# Minibinder mutations against a SnoaL-like domain protein

A phenylalanine on one of the target's helices lay amid the binding site, with an aspartate, a glutamine and an asparagine as its helical neighbours and hydrophobic strand residues nearby. The target was a SnoaL-like domain-containing protein from Mycobacteriales, and the design was a 93-residue minibinder.

Target sequence: MTQNFSDIAALEQRVRIMEDKWQILELLSAYGPAVDSGSADDAAALWIEDGSYDVDSGMLSGQSDLKKMIKGDQHQDFIMNGSAHTLSTPHIELAGDTAVATGHTQLVVKVAGSEADFKVLRITANRWELVRVEGGWRIDRRIGRLLDGRAEARELLAAAQTITHEESANAPEAAADKNAKR

Starting binder sequence: GKKRVRLKFRYRLKNGEEVEIEVSWEVDADKEEEERREGVKVYIMPLYPDRAAVLLRVPHGFESANVPREDAPKFKEALKERALKAEEKAAKQ

In silico complex, binder last:
Amino acid sequence: MTQNFSDIAALEQRVRIMEDKWQILELLSAYGPAVDSGSADDAAALWIEDGSYDVDSGMLSGQSDLKKMIKGDQHQDFIMNGSAHTLSTPHIELAGDTAVATGHTQLVVKVAGSEADFKVLRITANRWELVRVEGGWRIDRRIGRLLDGRAEARELLAAAQTITHEESANAPEAAADKNAKR
Amino acid sequence: GKKRVRLKFRYRLKNGEEVEIEVSWEVDADKEEEERREGVKVYIMPLYPDRAAVLLRVPHGFESANVPREDAPKFKEALKERALKAEEKAAKQ
Repeated sequence: MTQNFSDIAALEQRVRIMEDKWQILELLSAYGPAVDSGSADDAAALWIEDGSYDVDSGMLSGQSDLKKMIKGDQHQDFIMNGSAHTLSTPHIELAGDTAVATGHTQLVVKVAGSEADFKVLRITANRWELVRVEGGWRIDRRIGRLLDGRAEARELLAAAQTITHEESANAPEAAADKNAKR
Repeated sequence: GKKRVRLKFRYRLKNGEEVEIEVSWEVDADKEEEERREGVKVYIMPLYPDRAAVLLRVPHGFESANVPREDAPKFKEALKERALKAEEKAAKQ
């Protein structure tokens, strides 16, 4: 082996970063299948014991609240009558043993009286705050806000991104009507 | 046997806006009334900071409306009452 230690260390760091992002992606991707299958323990285990889910409907504190939500009547009705919790590919920002992910989730439900129609009940902006623990990555805090044009959801999505001041200042309306002819 | 329930529900919010839900489902008229009623549920799903989705669940599907949170309790009560009445009417035909 003729590589020096600095080359090996740099390569190992690159691999660690990719492994971390992959582990976080797998962690976040497991939520939909777990809640849609009624796998309450598996869903709750995505969080640390005292983790939280701060969503429009209220705060779920700790794994016990998450299990109660999944076992509750409303969630069971989603399972039994047709629904899916879907996730866009999240954007992941690592900082050593912590990370922030941002992305979109959809709750899709079967339309009553239709053989095959489904509709998106809501689209939610999400921020996941993640920590490395023994055994990998876990969610410390998840925040979800309805994407209905109000600033709360937009600000939530923007908080983890490395957006320049110039890009951020131009984004809301210039992005929707962007014209290179400036 | 199975009967088709059809509901057109209109409700006027406190701010004067009107909200409509149109939905259909099937009910088994051979079941006891109490068992049929369990097939209809209405939930309030708060939407931060000041709205709520009122969700009607019937056998094999959902319909919903988003309303101001202050309207949601009475909207839910009215919707459930109308859905159960439509169901009973259809079951007795």

All structures and effects described here came from computation, and none was measured in an experiment. A script chose the mutations, always in the binder. Each candidate was built on and compared with the best design so far, called the template.

## H60G + F62W

The binder's His60, in a loop, hydrogen-bonded through its backbone to the target's Asn81 and Lys110. Nearby on binder strand 5, Phe62 lay against the target's Phe78, Asn81 and Val109 and paired its backbone with Lys110 and Ala112. Changing them to glycine and tryptophan was predicted to strengthen binding.

Trp62 kept those contacts and also reached the target's Asp77, while Gly60 retained the bond to Lys110. Glycine may have eased the loop's turn, or the larger ring may have added packing, but this candidate could not separate the two. It became the template.

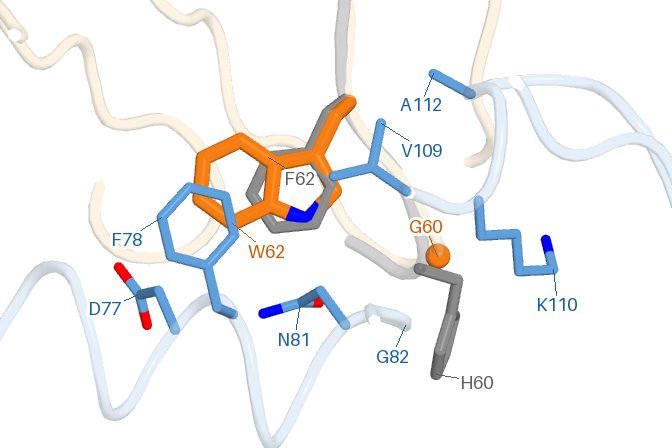
H60G and F62W near the target's Asp77, Phe78, Asn81, Val109 and Lys110, with old side chains in gray, new in orange and target residues in blue. These views use one predicted model apiece and draw its polar contacts as dashes; a bond that most other predictions lack is treated as absent in the text.

## L55V

Leu55, on binder strand 4, rested against the target's Leu121. A valine here was predicted to weaken binding. It made no lasting contact with the target, and the binder's Arg57 also stopped packing against the target's Asp77. Valine is hydrophobic too, but it was probably too short to reach across. Leucine stayed.

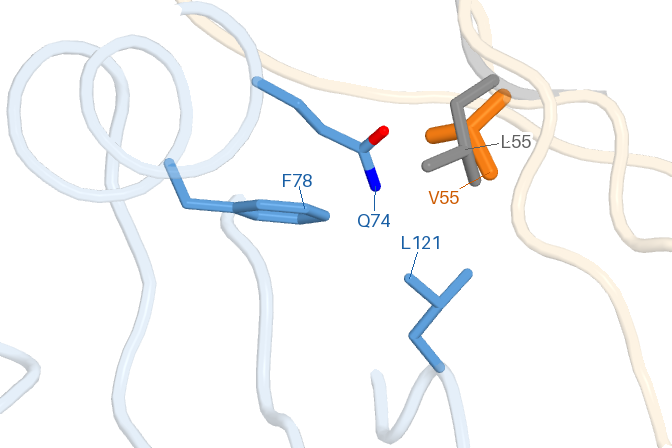
L55V with the target's Gln74, Phe78 and Leu121.

## K41P + R57K + R69L

Lys41, on binder strand 3, only grazed the target's Asp77. The binder's Arg57, on strand 4, formed a salt bridge with that aspartate and lay against both it and Asn81, while Arg69, on binder helix 2, had no regular partner. Together the three mutations were predicted to weaken binding, and they were dropped.

Lys57 preserved the arginine's contacts, and positions 41 and 69 gained none. Elsewhere, the binder's Ser24 lost its backbone bond to the target's Gly113, and the binder's Glu63 lost its salt bridge to the target's Lys119. Proline fits poorly in strands and may have shifted the sheet, though its effect was not isolated.

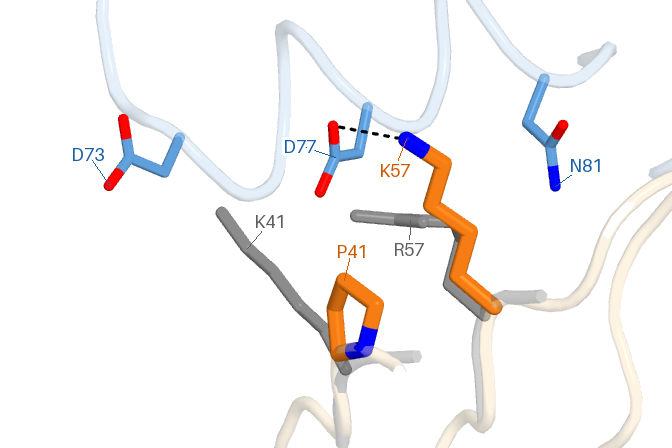
R57K and K41P beside the target's Asp73, Asp77 and Asn81.

## V23I + I44A + L47R

All three binder residues made only glancing contact: Val23, on strand 2, with the target's Ala112, and on strand 3, Ile44 with the target's Gln74 and Leu47 with its Asp56, Arg122 and Leu146. The combination was predicted to weaken binding greatly.

No reliable bound arrangement emerged, so there were no new contacts to interpret. Arginine may have been unwelcome near the target's Arg122, or alanine may have left the binder's sheet less well supported. The template was unchanged.

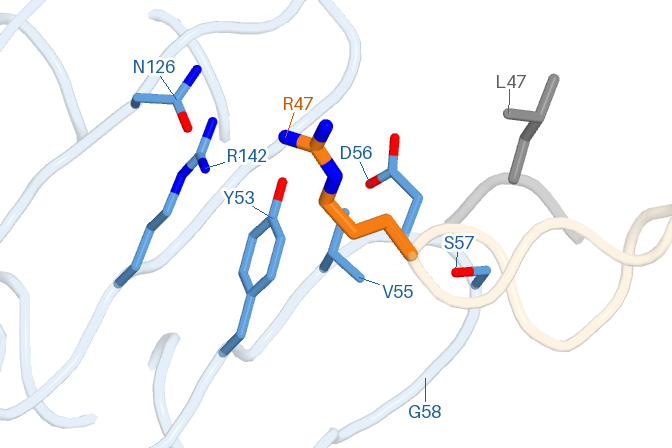
L47R, with the candidate laid onto the template's pose, near the target's Val55, Asp56, Ser57 and Arg142.

## Y43Q

Tyr43, on binder strand 3, lay across the target's helical Asp73, Gln74 and Asp77, hydrogen-bonding to Asp77 and to the backbone of Asp73. Glutamine in its place was predicted to weaken binding severely.

The candidate could not be placed on the target with confidence. Glutamine can also form hydrogen bonds, so the helix probably needed the broad, rigid ring and the hydroxyl it held in position. Tyrosine was retained.

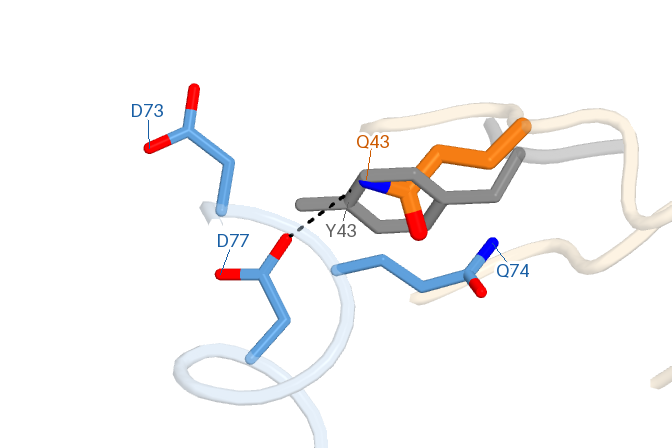
Y43Q with the target's Asp73, Gln74 and Asp77.

## M45Q

In the template, Met45 on strand 3 leaned against the target's Arg122. The change to glutamine was predicted to weaken binding and was not kept.

Gln45 hydrogen-bonded to that arginine and touched the target's Gln74, but packing was lost between binder Tyr43 and target Asp73, and between binder Pro49 and target Arg150. The new bond probably did not repay the cost of burying a polar amide near the target's Phe78 and Leu121.

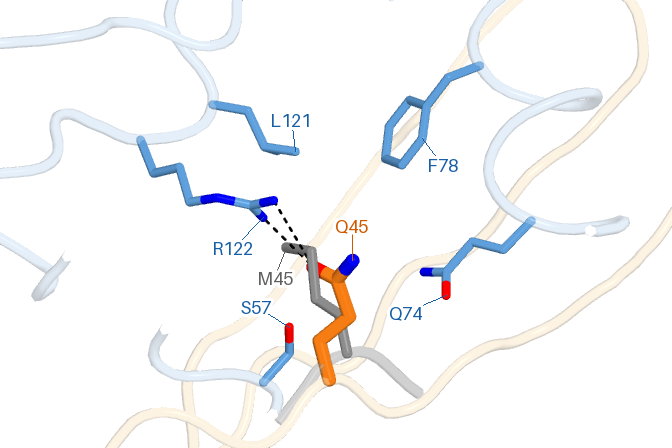
M45Q among the target's Gln74, Phe78, Leu121 and Arg122.

## K41L + R57Q + V58D

The binder's Arg57 held its salt bridge to the target's Asp77 and lay along Asn81. Its Lys41 brushed the same aspartate, and its Val58 brushed the target's Asn81 and Ala112. Mutating all three was predicted to weaken binding by a wide margin.

Modelling gave no trustworthy complex. Removing two positive charges and adding a negative one plausibly made this face a poor match for the target's acidic helix, although no single mutation could be blamed. None was carried forward.

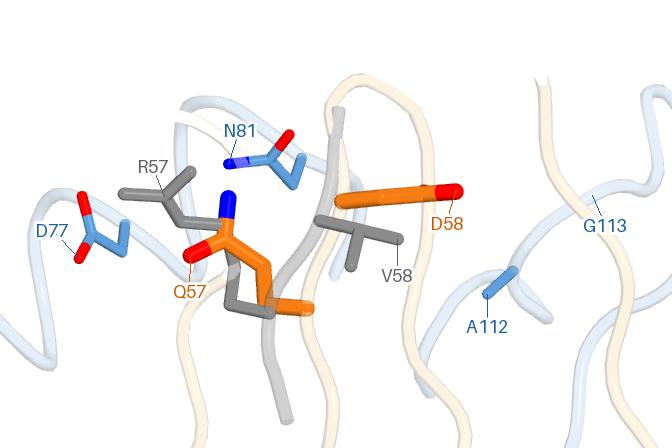
R57Q and V58D near the target's Asp77, Asn81, Ala112 and Gly113.

## L47M + L55S

The binder's Leu47 sat loosely by the target's Asp56, Arg122 and Leu146, and its Leu55 met the target's Leu121. This pair was predicted to weaken binding, so the template stood.

Met47 settled more closely onto the target's Asp56 and Leu146, whereas Ser55 hardly reached Leu121. Given the result with valine, shortening position 55 was the likelier cause.

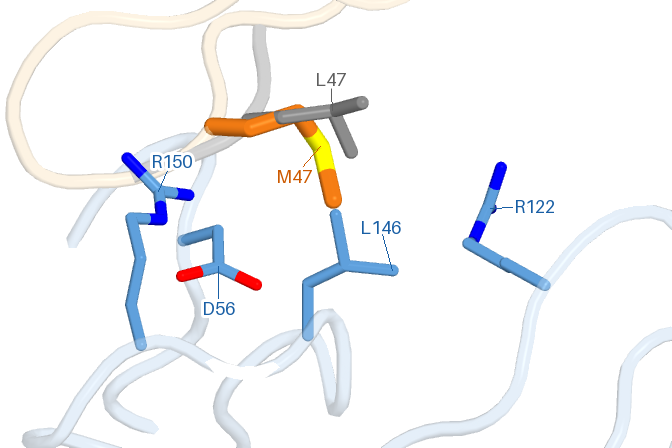
L47M with the target's Asp56, Arg122, Leu146 and Arg150.

## A53I

Ala53, on binder strand 4, had no persistent contact with the target. Isoleucine at this position was predicted to strengthen binding.

The larger side chain reached the target's Leu121, and the binder's Tyr48 gained a backbone bond with the target's Asp56. Isoleucine suits strands and probably filled a gap beside the binder's Leu55, extending the hydrophobic patch. This candidate became the template.

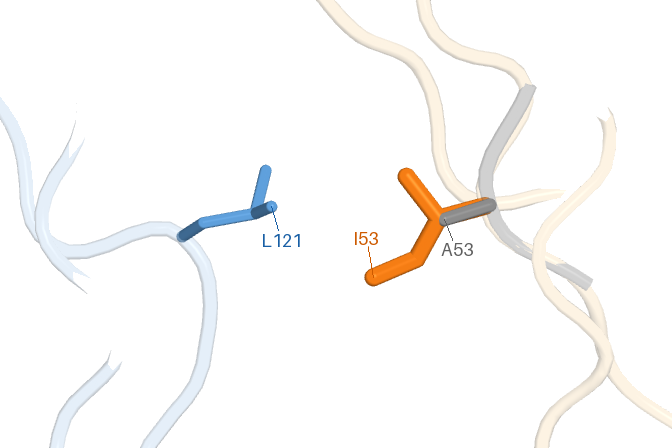
A53I and the target's Leu121.

## N15S + W62F + E87N

Neither Asn15, in a binder loop, nor Glu87, on binder helix 2, engaged the target. The binder's Trp62 covered the target's Asp77, Phe78, Asn81 and Val109. The three mutations were predicted to strengthen binding, and all entered the template.

The restored Phe62 gave up only the Asp77 contact, and the binder's Leu55 regained packing against the target's Phe78. Ser15 and Asn87 remained out of contact. The smaller ring may have let the sheet sit better, which would point to Gly60 as the useful part of the first candidate, but neither mutation was tested alone.

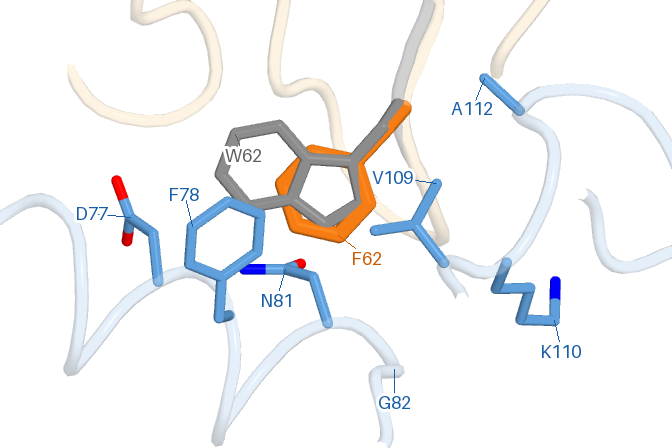
W62F beside the target's Asp77, Phe78, Asn81 and Val109.

## E32D

Glu32 lay in a binder loop away from the target. Shortening it to aspartate was predicted to leave binding about the same. Asp32 kept the charge and likewise found no partner, and the mutation was not adopted.

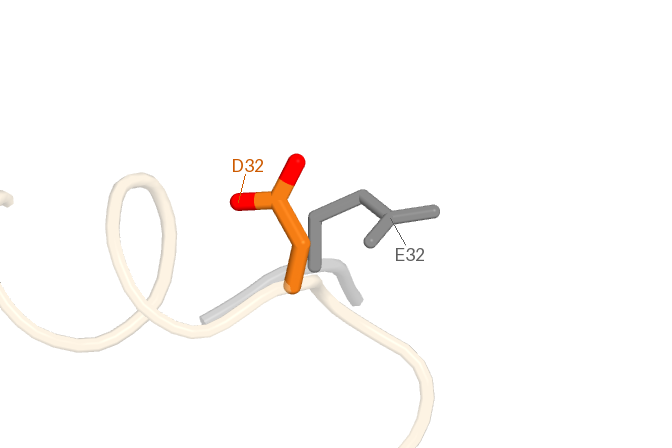
E32D, with no target residue near enough to draw.

## F75M

The binder's Phe75, on helix 2, was outside the interface. With methionine there, predicted binding was essentially unchanged. The new side chain did not reach the target either, and the helix apparently tolerated either hydrophobic residue. The template kept phenylalanine.

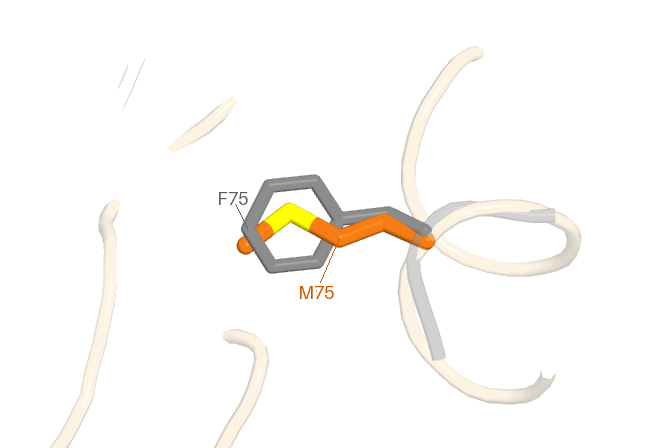
F75M, with no target residue in drawing range.

## K92R

Lys92, near the end of binder helix 2, had no partner on the target. Arginine made little difference to predicted binding, as might be expected for a like-charged residue that also stayed clear of the interface. Lysine remained.

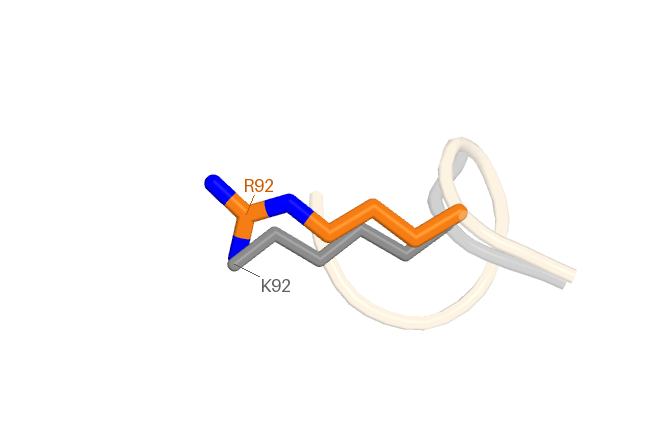
K92R, too far from the target for any of its residues to appear.

## S24N + F62W

Ser24, on binder strand 2, paired its backbone with the target's Gly113, and the binder's Phe62 sat on the target's Phe78, Asn81 and Val109. The double mutation was predicted to weaken binding and was set aside.

Asn24 kept the backbone bond, and Trp62 again added the target's Asp77, so the contacts did not explain the loss. The result agreed with a preference for phenylalanine at position 62, though Asn24 could also have contributed.

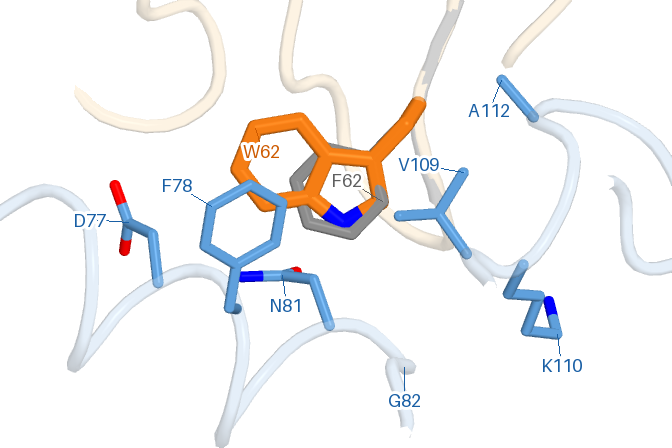
F62W with the target's Asp77, Phe78, Asn81 and Val109.

## F62L

This candidate changed only the binder's Phe62, whose ring spanned the target's Phe78, Asn81 and Val109. Leucine was predicted to weaken binding sharply.

Leu62 kept the backbone pairing and still met Phe78 and Val109, but neither it nor the binder's Arg57 now packed against the target's Asn81. A flat aromatic face was probably needed to cover the whole patch. Phenylalanine stayed.

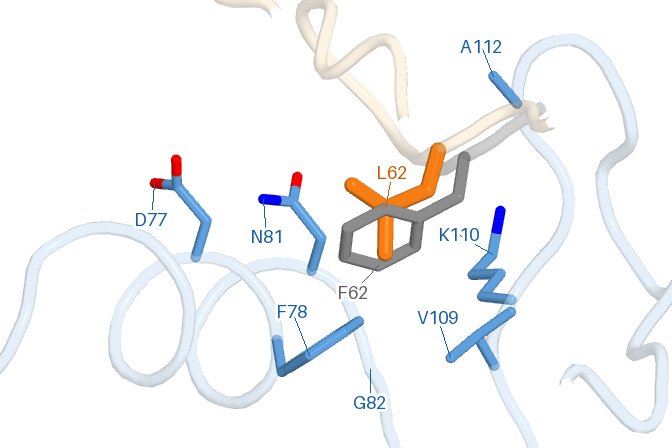
F62L near the target's Phe78, Asn81 and Val109.

## Y48H

Tyr48, in the binder loop after strand 3, lay against the target's Asp56 and Glu152 and bonded through its backbone to Arg150. Replacing it with histidine was predicted to strengthen binding.

His48 exchanged those contacts for a hydrogen bond to the target's Glu152. A compact polar ring able to donate to a carboxylate may have suited this charged area better than tyrosine's bulk. The candidate became the template.

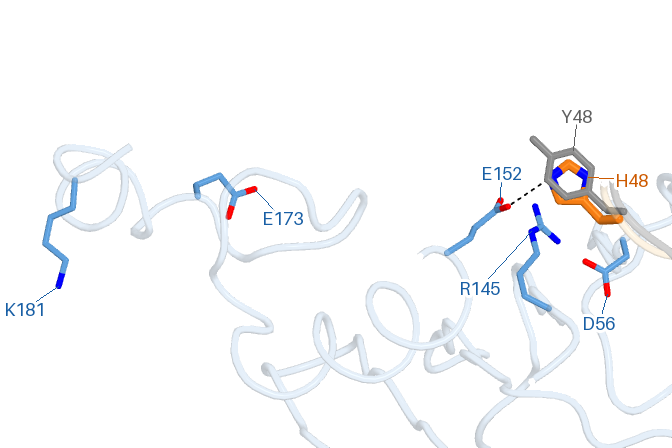
Y48H with the target's Asp56, Arg145 and Glu152.

## R57Q + R69Q

The binder's Arg57 still lay along the target's Asp77 and Asn81 with its salt bridge intact, and its Arg69 now skimmed the target's Asp56. Turning both into glutamine was predicted to weaken binding greatly, and neither mutation was kept.

Gln57 preserved the packing but lost the salt bridge, and Gln69 fell out of contact. The binder's Lys41 bridged to the target's Asp77 instead, evidently without compensating. Lost charge at position 57 was the likeliest cause, though position 69 could not be excluded.

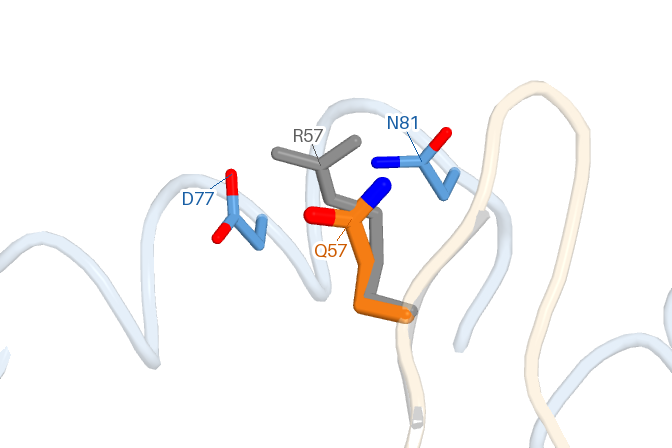
R57Q beside the target's Asp77 and Asn81.

## E63Y + S64N + R69G

On binder strand 5, Glu63 formed a salt bridge and Ser64 a hydrogen bond with the target's Lys119. The binder's Arg69 lightly touched the target's Asp56. These mutations were predicted to weaken binding severely and were discarded.

Asn64 kept the hydrogen bond and reached the target's Leu121, but Tyr63 only grazed the target's Ala112, and Gly69 made no contact. The binder's Gly60 lost its bond to the target's Asn81, and the binder's Arg51 came close to the target's like-charged Arg150. The missing salt bridge, that repulsion and a helix loosened by glycine could each have contributed.

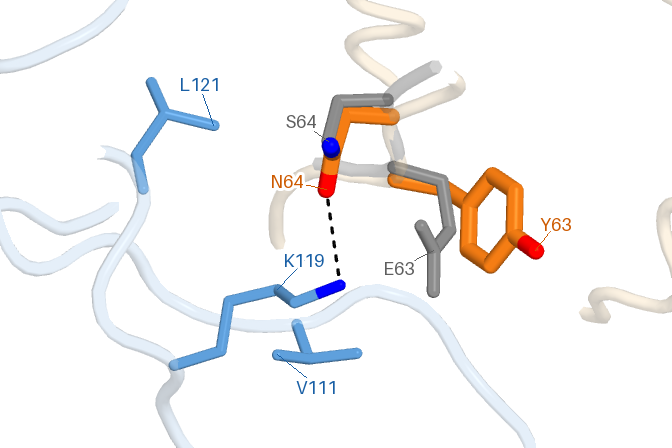
S64N and E63Y with the target's Val111, Lys119 and Leu121.

## The final design

Best binder sequence: GKKRVRLKFRYRLKSGEEVEIEVSWEVDADKEEEERREGVKVYIMPLHPDRAIVLLRVPGGFESANVPREDAPKFKEALKERALKANEKAAKQ

The Y48H candidate was the best overall. It differed from the start by N15S + Y48H + A53I + H60G + E87N, position 62 having returned to phenylalanine. Its interface was modelled with confidence, and it was predicted to bind far more strongly than the starting design.

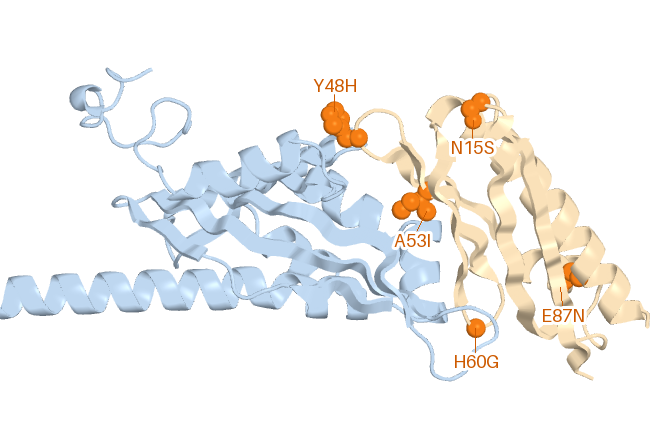
The whole final complex, with the target in pale blue, the binder in pale orange and side chains that differ from the start as orange spheres.

## What the target wanted from a binder

The predictions favored a hydrophobic centre over the target's Phe78 and Leu121, supplied by the binder's Met45, Ile53 and Leu55, with side chains long enough to reach. They also favored aromatic rings around it: binder Tyr43 on the target's Asp73, Gln74 and Asp77, and binder Phe62 on the target's Phe78, Asn81 and Val109. Tryptophan was accommodated at position 62 but showed no clear advantage.

At the rim, the favored design matched the target's charged residues. Binder Arg57 met target Asp77, binder Asp50 met target Arg150, binder His48 met target Glu152, and binder Glu63 and Ser64 met target Lys119. Of these, only His48 was tested by a single mutation. Backbone bonds from the binder's Ser24, Gly60 and Phe62 completed the interface.

The predictions argued against losing the ring at binder position 43 or 62, shortening position 55 and putting a polar amide at 45. Less directly, they argued against removing the charges at 57 and 63, and possibly at 69, which was changed only in combinations that fared worse. Conservative single mutations away from the interface brought no predicted gain.